Researcher: The target is muconolactone Delta-isomerase from Pseudomonadota. Its site is made mostly of helices and loops, with a short stretch of strand, and the binder is a nanobody.

Target sequence: MLFMVRIKVELPGDMEPAQVKALGDAEADRAIELVQAGRMRKVWRIVGERANFSIWEADSLEDFHADICSLPLHPWMTVDVTPMIEHPATQAYEDRVGPFPTI

Starting binder: QVQLQESGGGLVQAGGSLRLSCTTSGFTSDDYLISWFRQAPGEEREFVGAIVVTSDYSYYADSVKGRFTISRDNAKNTFYLQMNSLKTEDTAVYYCAAVESGKGSAKGYDYWGQGTQVTVSS

Predicted starting complex, target first:
Amino acid sequence: MLFMVRIKVELPGDMEPAQVKALGDAEADRAIELVQAGRMRKVWRIVGERANFSIWEADSLEDFHADICSLPLHPWMTVDVTPMIEHPATQAYEDRVGPFPTI
Amino acid sequence: QVQLQESGGGLVQAGGSLRLSCTTSGFTSDDYLISWFRQAPGEEREFVGAIVVTSDYSYYADSVKGRFTISRDNAKNTFYLQMNSLKTEDTAVYYCAAVESGKGSAKGYDYWGQGTQVTVSS
Repeated sequence: MLFMVRIKVELPGDMEPAQVKALGDAEADRAIELVQAGRMRKVWRIVGERANFSIWEADSLEDFHADICSLPLHPWMTVDVTPMIEHPATQAYEDRVGPFPTI
Repeated sequence: QVQLQESGGGLVQAGGSLRLSCTTSGFTSDDYLISWFRQAPGEEREFVGAIVVTSDYSYYADSVKGRFTISRDNAKNTFYLQMNSLKTEDTAVYYCAAVESGKGSAKGYDYWGQGTQVTVSS
């Protein structure tokens, strides 16, 4: 199952700098683990915001929910989820032309 | 109605180990982050480490990484801070705190325990 996810992070203004650093380091480490497991397929910085668009893959809604909740920054996130399937145009291109271009 | 209570503090020699407990009550779900903080006299409160309750994923401040471990009991109402290779600079009052996940609010921690004293002697 594929999901497009928008994540926005808002930290408390009085959060200690050492905690902000520890959270950032832990978030990066957890994100790397999820990428290596094939669970987070791609992530982009939304320009000008502490936010991202990311593509996630999981075998169930429960597994996807657990993966999102495992992010250290989750308590301070707003998470928007859009389930996705392959578009017919992708298959049409591959049938007629060849492998769909990659970015 | 949510309550946190620390216990297990005491006096320990440098190089020793100690396990703190944070007993929780009044939570209606596993959608919390449980964190440990410490404060020495005249110092600002310092982040120690945290556990994401729903996933059991833990992370730590650089000052304690590799020496401290957070875990959860089988009954899921007690969280432990295992402190190994203790140093005199680890002397502080240790607090557990909780914040609800998924609220989207830029708030600090919702709930705090009363603290437990840890004293590391040389």

Numbering runs sequentially along each chain, without an antibody scheme. How should I read the outcomes?

Modeller: Every structure and binding outcome here is computed, not measured. Each round mutates the working design, meaning the best binder so far, and is compared with it.

Researcher: Round one is S55D, at a CDR2 serine resting against target S70. True or false: the variant binds less well than the starting design.

Modeller: True, it is predicted to bind less well. Its placement is uncertain, so contacts cannot explain why.

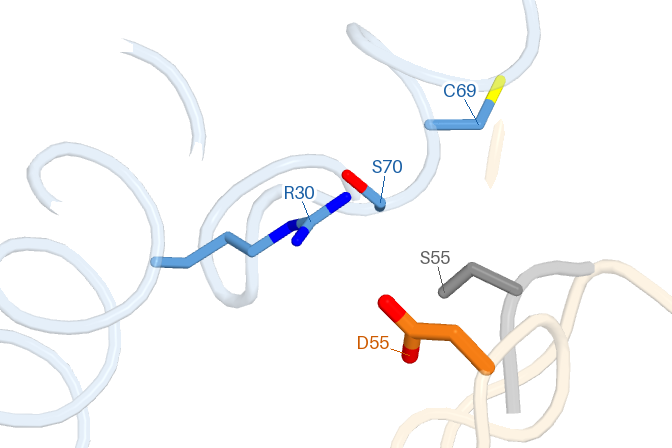
S55D with target R30, C69 and S70, showing the old side chain in gray, the new in orange and target residues in blue. Only one of the repeated predictions is pictured each time, with dashes for its possible hydrogen bonds; the text counts only contacts that most of the models share.

Researcher: Y59K replaces a CDR2 tyrosine lying against target A22, L23, A26 and P72. Harmful or helpful?

Modeller: Very harmful, by prediction. No reliable pose emerges. A charged lysine is probably a poor substitute for a ring on this nonpolar patch.

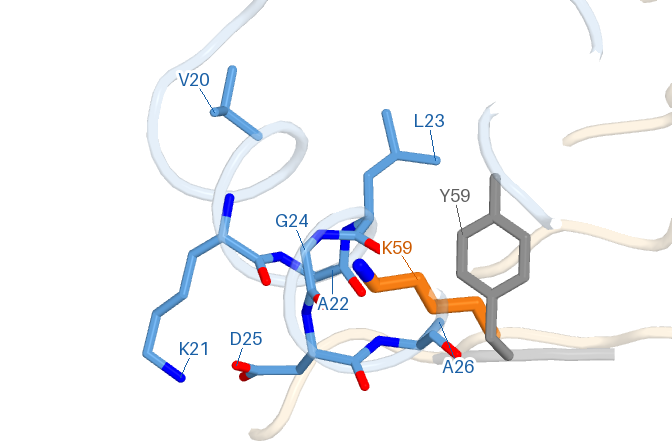
Y59K, laid onto the earlier design's pose, with target residues V20 through A26.

Researcher: V52Y comes with G102M. In CDR2, V52 meets target P72, while G102 in CDR3 grazes target H74 and P75. Would this variant be preferred over the working design?

Modeller: No, the working design is expected to bind better. The variant cannot be placed confidently, and neither mutation can be blamed alone.

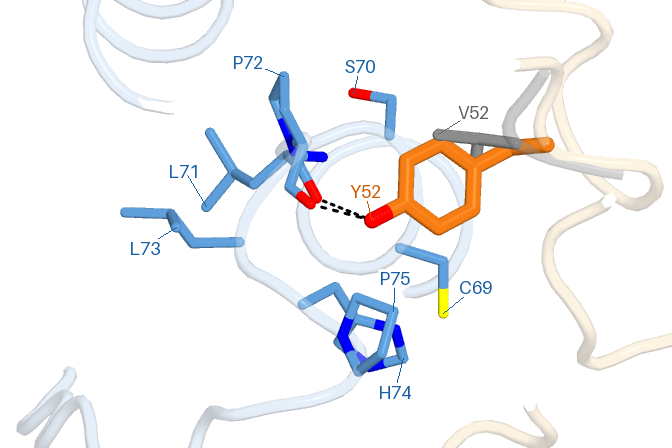
V52Y with target residues C69 through P75.

Researcher: Binder Y57 leans on target R30 and P72, and binder S101 on target H74. Should I prioritize Y57E with S101L?

Modeller: No, deprioritize it; predicted binding falls sharply, with no dependable pose. Losing the ring against the target's proline may matter, but the two effects cannot be separated.

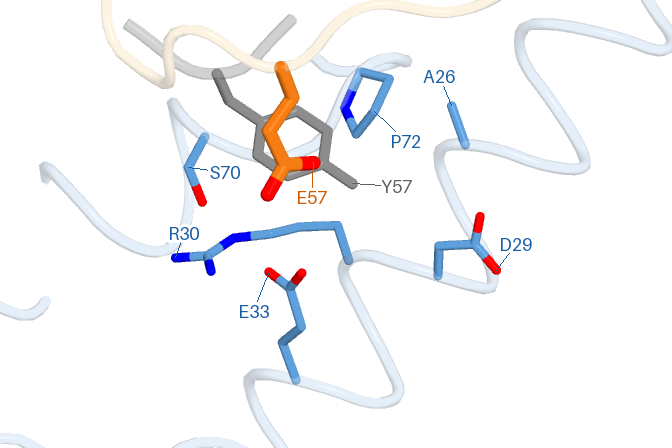
Y57E with target A26, D29, R30, E33, S70 and P72.

Researcher: L33Q changes a CDR1 leucine touching target P75 and W76. Is binding diminished?

Modeller: No, it is predicted to be enhanced, and L33Q joins the working design. Glutamine keeps the P75 contact and hydrogen-bonds to the backbone of target P72. Satisfying that backbone carbonyl seems worth more than leucine's packing against W76.

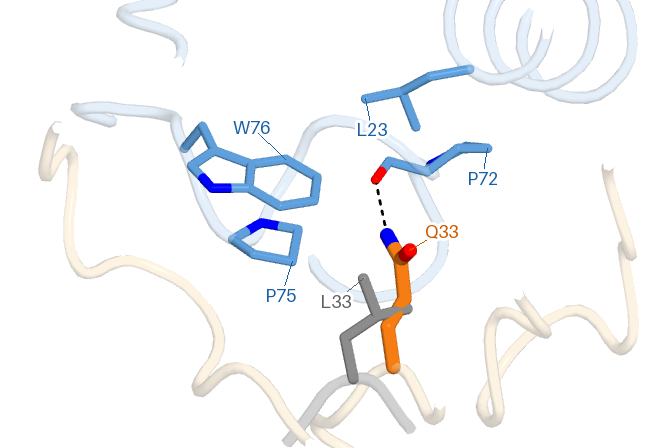
L33Q with target L23, P72, P75 and W76.

Researcher: Q33F swaps that hydrogen-bonding glutamine for phenylalanine. Would it outcompete the working design?

Modeller: No, it is predicted to lose, so Q33 stays. The ring sits against target P72 and P75 but, like leucine, has no hydrogen bond to offer. Both comparisons suggest that this position benefits from a donor, even among prolines.

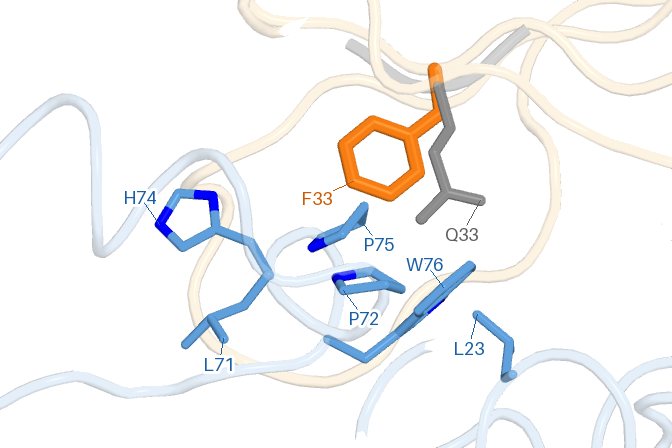
Q33F with target L23, L71, P72, H74, P75 and W76.

Researcher: Binder Y59 now contacts target L23 and A26. True or false: with Y59E, the binder no longer binds as well.

Modeller: True, computed binding is far weaker, and the pose is unresolved. Since both charges fare badly here, the likely trouble is putting any charge in place of a broad nonpolar surface.

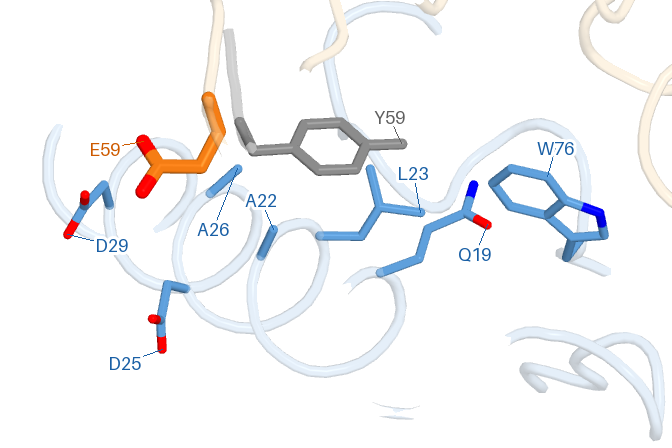
Y59E with target Q19, A22, L23, D25, A26, D29 and W76.

Researcher: In CDR3, S101 touches and hydrogen-bonds to target H74, while G102 skims target H74, P75 and M77. Is S101H with G102N harmful or helpful?

Modeller: Neither, by prediction, so the working design stands. The histidine lies against target H74 and P75 and bonds to the M77 backbone, while the asparagine only brushes P75 and M77. One hydrogen bond may simply be traded for another.

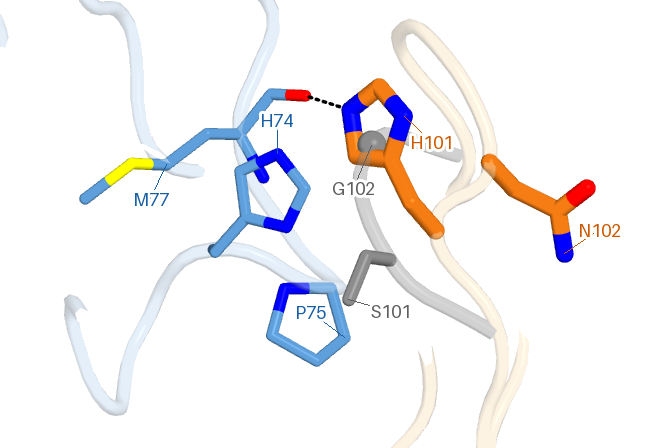
S101H and G102N with target H74, P75 and M77.

Researcher: Now V52Y is paired with Y109T. Binder V52 just reaches target S70, and Y109 in CDR3 hydrogen-bonds to target Q19 and rests on W76. Would this variant be preferred?

Modeller: No, the working design has better modelled binding. The new tyrosine contacts target C69 and bonds to its backbone, and framework F47 picks up target A18, but the threonine holds no lasting contact. The losses at 109 may outweigh those gains, though neither mutation is isolated.

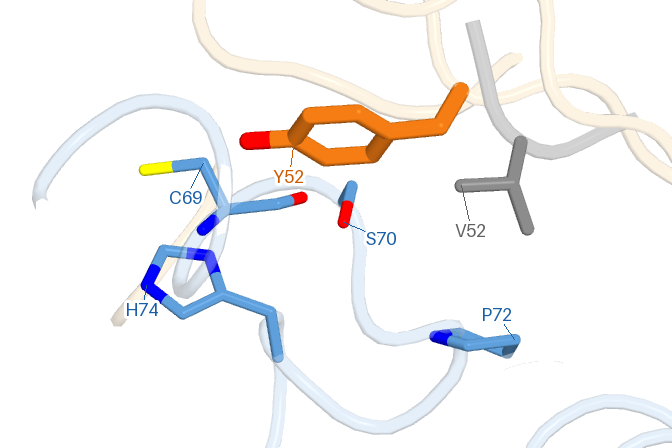
V52Y with target C69, S70, P72 and H74.

Researcher: Should I prioritize Y59F with V99Y? Binder Y59 covers target L23 and A26, and V99 in CDR3 meets target P75 and W76.

Modeller: No, expected binding falls. The phenylalanine touches target A26 and P72 but not L23, and the new tyrosine keeps only P75. Either lost nonpolar contact could be responsible.

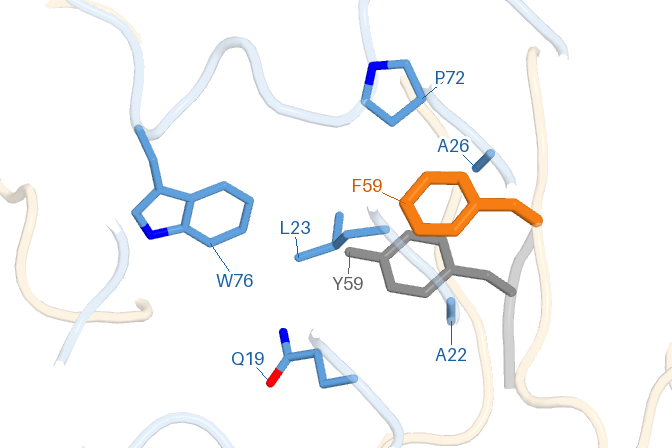
Y59F with target Q19, A22, L23, A26, P72 and W76.

Researcher: G104L replaces a CDR3 glycine whose backbone hydrogen-bonds to that of target M77. Is binding diminished?

Modeller: No, predicted binding is about the same, and the working design keeps glycine. The leucine makes no persistent contact, which suggests that the backbone bond contributes little overall.

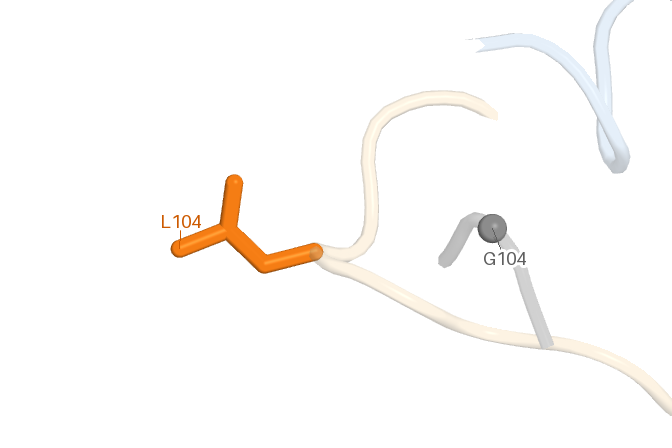
G104L, with the old binder laid onto the new pose and no target residue near enough to draw.

Researcher: Y57F removes the hydroxyl from a CDR2 ring lying against target R30. Would it outcompete the working design?

Modeller: Yes, it is predicted to, and Y57F is carried forward. The phenylalanine contacts target A26 and P72 as well as R30. Without a hydroxyl needing water or a partner, the ring may settle more closely between helix and loop.

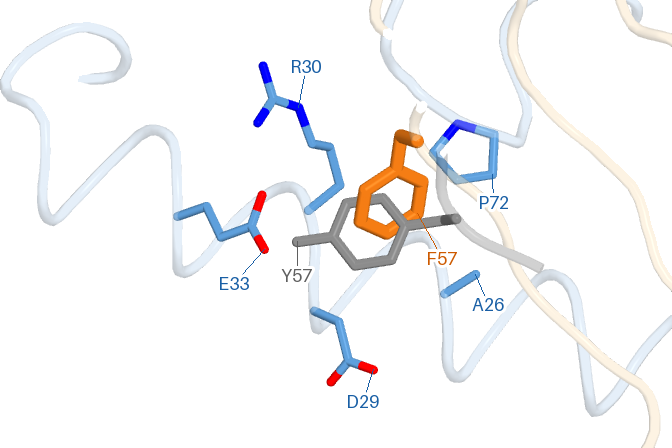
Y57F with target A26, D29, R30, E33 and P72.

Researcher: Binder V52 now sits against target S70. True or false: V52N weakens binding.

Modeller: True, and the predicted drop is large. Asparagine bonds to the backbone of target C69, and binder T54 gains packing on C69. However, binder D31 loses its hydrogen bond to target H65, and binder F57 leaves target A26. The new bond seems to come at the expense of the surrounding fit.

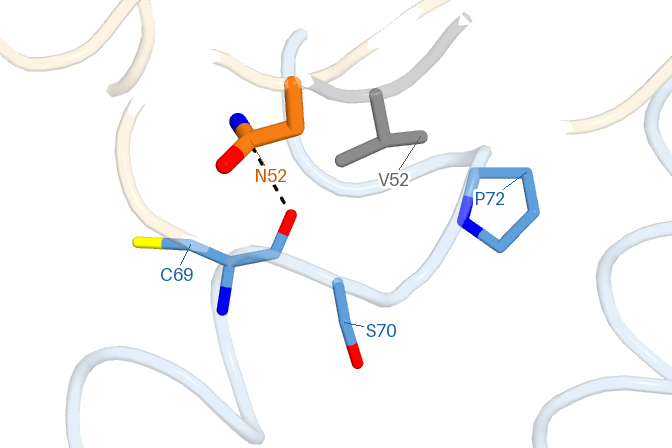
V52N with target C69, S70 and P72.

Researcher: In CDR3, V99 contacts target P75 and W76, while E100 only grazes P75. Is V99I with E100N harmful or helpful?

Modeller: Helpful, according to the prediction, and both enter the working design. Their contact partners are unchanged, leaving the gain unexplained. Isoleucine might fill the space better, or removing glutamate's charge might help.

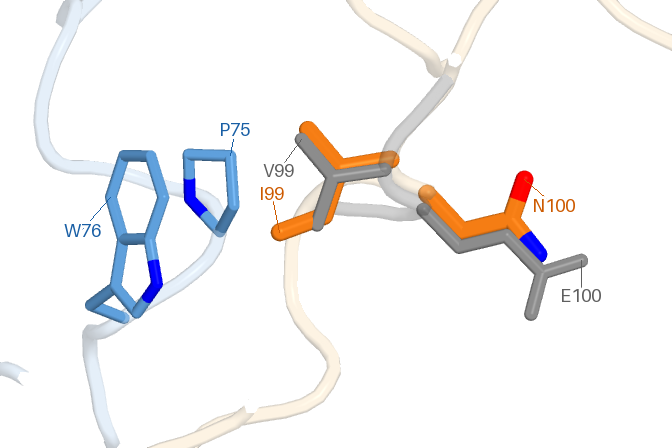
V99I and E100N with target P75 and W76.

Researcher: K107Y alters a CDR3 lysine that has a backbone hydrogen bond to target W76. Would the variant be preferred?

Modeller: No, computed binding favors the working design. The bond disappears, the tyrosine merely brushes target P12, and binder A106 comes away from target E10. A bulky ring may shift the loop, so even a backbone contact can depend on the side chain.

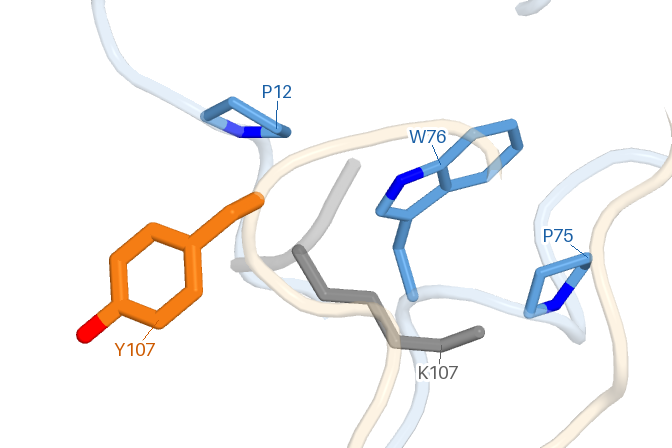
K107Y with target P12, P75 and W76.

Researcher: Binder Q33 bonds to the target's P72 backbone and touches P75, while S105 in CDR3 skims target E10, P75, W76 and T78. Should I prioritize Q33L with S105T?

Modeller: No, deprioritize it; modelled binding falls. Leucine lies against target P75 and W76 without the hydrogen bond, and threonine lightly touches E10 and W76. That fits the earlier preference for glutamine, although S105T may contribute.

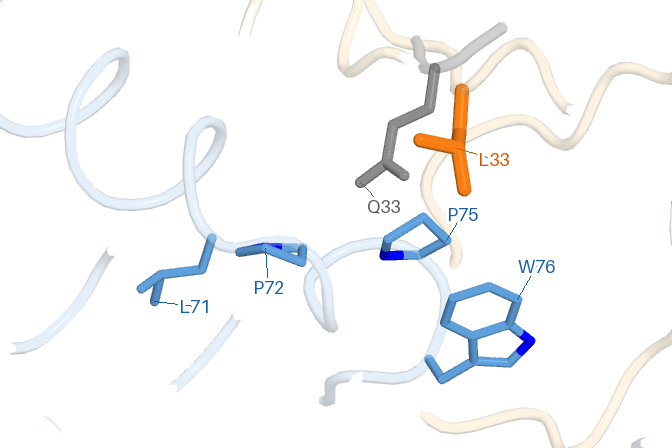
Q33L with target L71, P72, P75 and W76.

Researcher: Binder I99 rests on target P75 and W76, and binder G104 shares a backbone hydrogen bond with target M77. Is binding diminished by I99V with G104W?

Modeller: Yes, it is predicted to be. Valine keeps the same partners, while tryptophan finds no stable contact. The tolerance for leucine at 104 hints that shrinking residue 99 matters, but tryptophan is bulkier and could carry its own cost.

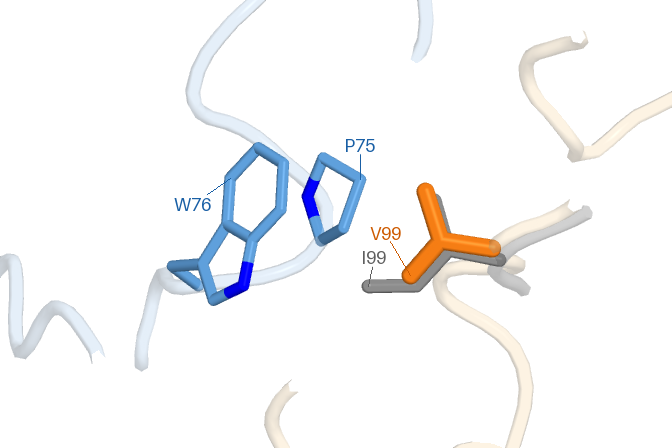
I99V with target P75 and W76.

Researcher: In CDR2, T54 is in faint contact with target A66, C69 and S70, and S58 has no regular partner on the target. Would T54I with S58P outcompete the working design?

Modeller: Yes, the prediction suggests it would, and both are kept. Isoleucine packs against all three residues, binder V52 gains target P72, and binder F57 gains target D29. Proline stays off the target. Better nonpolar coverage is a plausible cause, but proline could also help by stiffening the loop.

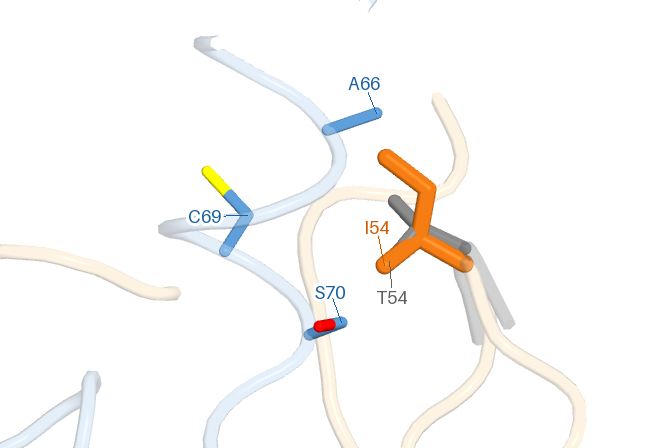
T54I with target A66, C69 and S70.

Researcher: Binder V52 now meets target S70 and P72. True or false: with V52M, the binder no longer binds as well.

Modeller: True, it is expected to bind less well. Methionine adds target L71 to those contacts, but binder D31 loses its bond to target H65, and binder F57 loses target D29 and E33. As with asparagine, replacing the compact valine appears to unsettle nearby contacts.

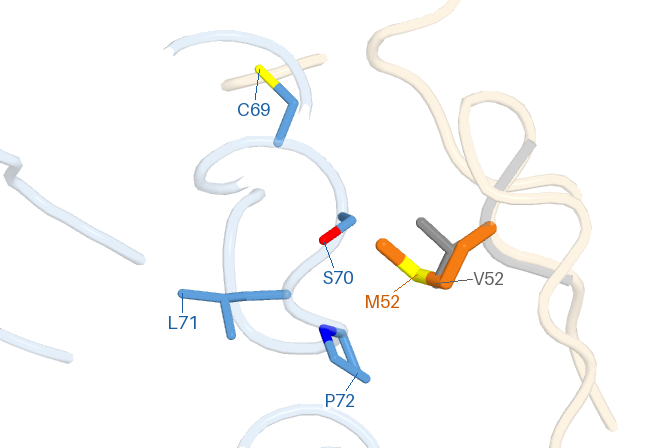
V52M with target C69, S70, L71 and P72.

Researcher: Which design ranks best overall?

Modeller: The one carrying L33Q, T54I, Y57F, S58P, V99I and E100N. Its predicted binding is far better than the start's, and its interface is modelled with confidence.

Final binder: QVQLQESGGGLVQAGGSLRLSCTTSGFTSDDYQISWFRQAPGEEREFVGAIVVISDFPYYADSVKGRFTISRDNAKNTFYLQMNSLKTEDTAVYYCAAINSGKGSAKGYDYWGQGTQVTVSS

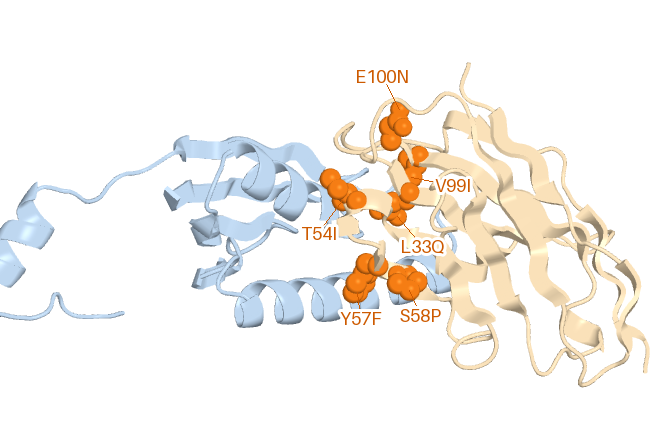
The whole final complex, with the target pale blue, the binder pale orange and side chains that differ from the start as orange spheres.

Researcher: What does this target want from a binder?

Modeller: The predictions favor nonpolar packing with a few well-placed hydrogen bonds. In CDR2, that means tyrosine at 59 over target A22, L23, A26 and P72, phenylalanine at 57 between the target's R30 helix and P72, and compact valine at 52. In CDR1, they favor glutamine at 33, bonding to the target's P72 backbone. Isoleucines suit 54, against target A66, C69 and S70, and 99, against target P75 and W76, though each improves the design only as tested with a companion mutation.

The modelled interface also has hydrogen bonds from binder D31, S101, K107 and Y109 to target H65, H74, W76 and Q19, respectively. In the framework, F47 lies against target E16, Q19 and A22, and D62 forms a salt bridge with target K21.

The predictions disfavor either charge at binder position 59, aspartate at 55, leucine or phenylalanine at 33, and tyrosine at 107. They also argue against polar or longer side chains at 52, where a contact gained can cost others nearby.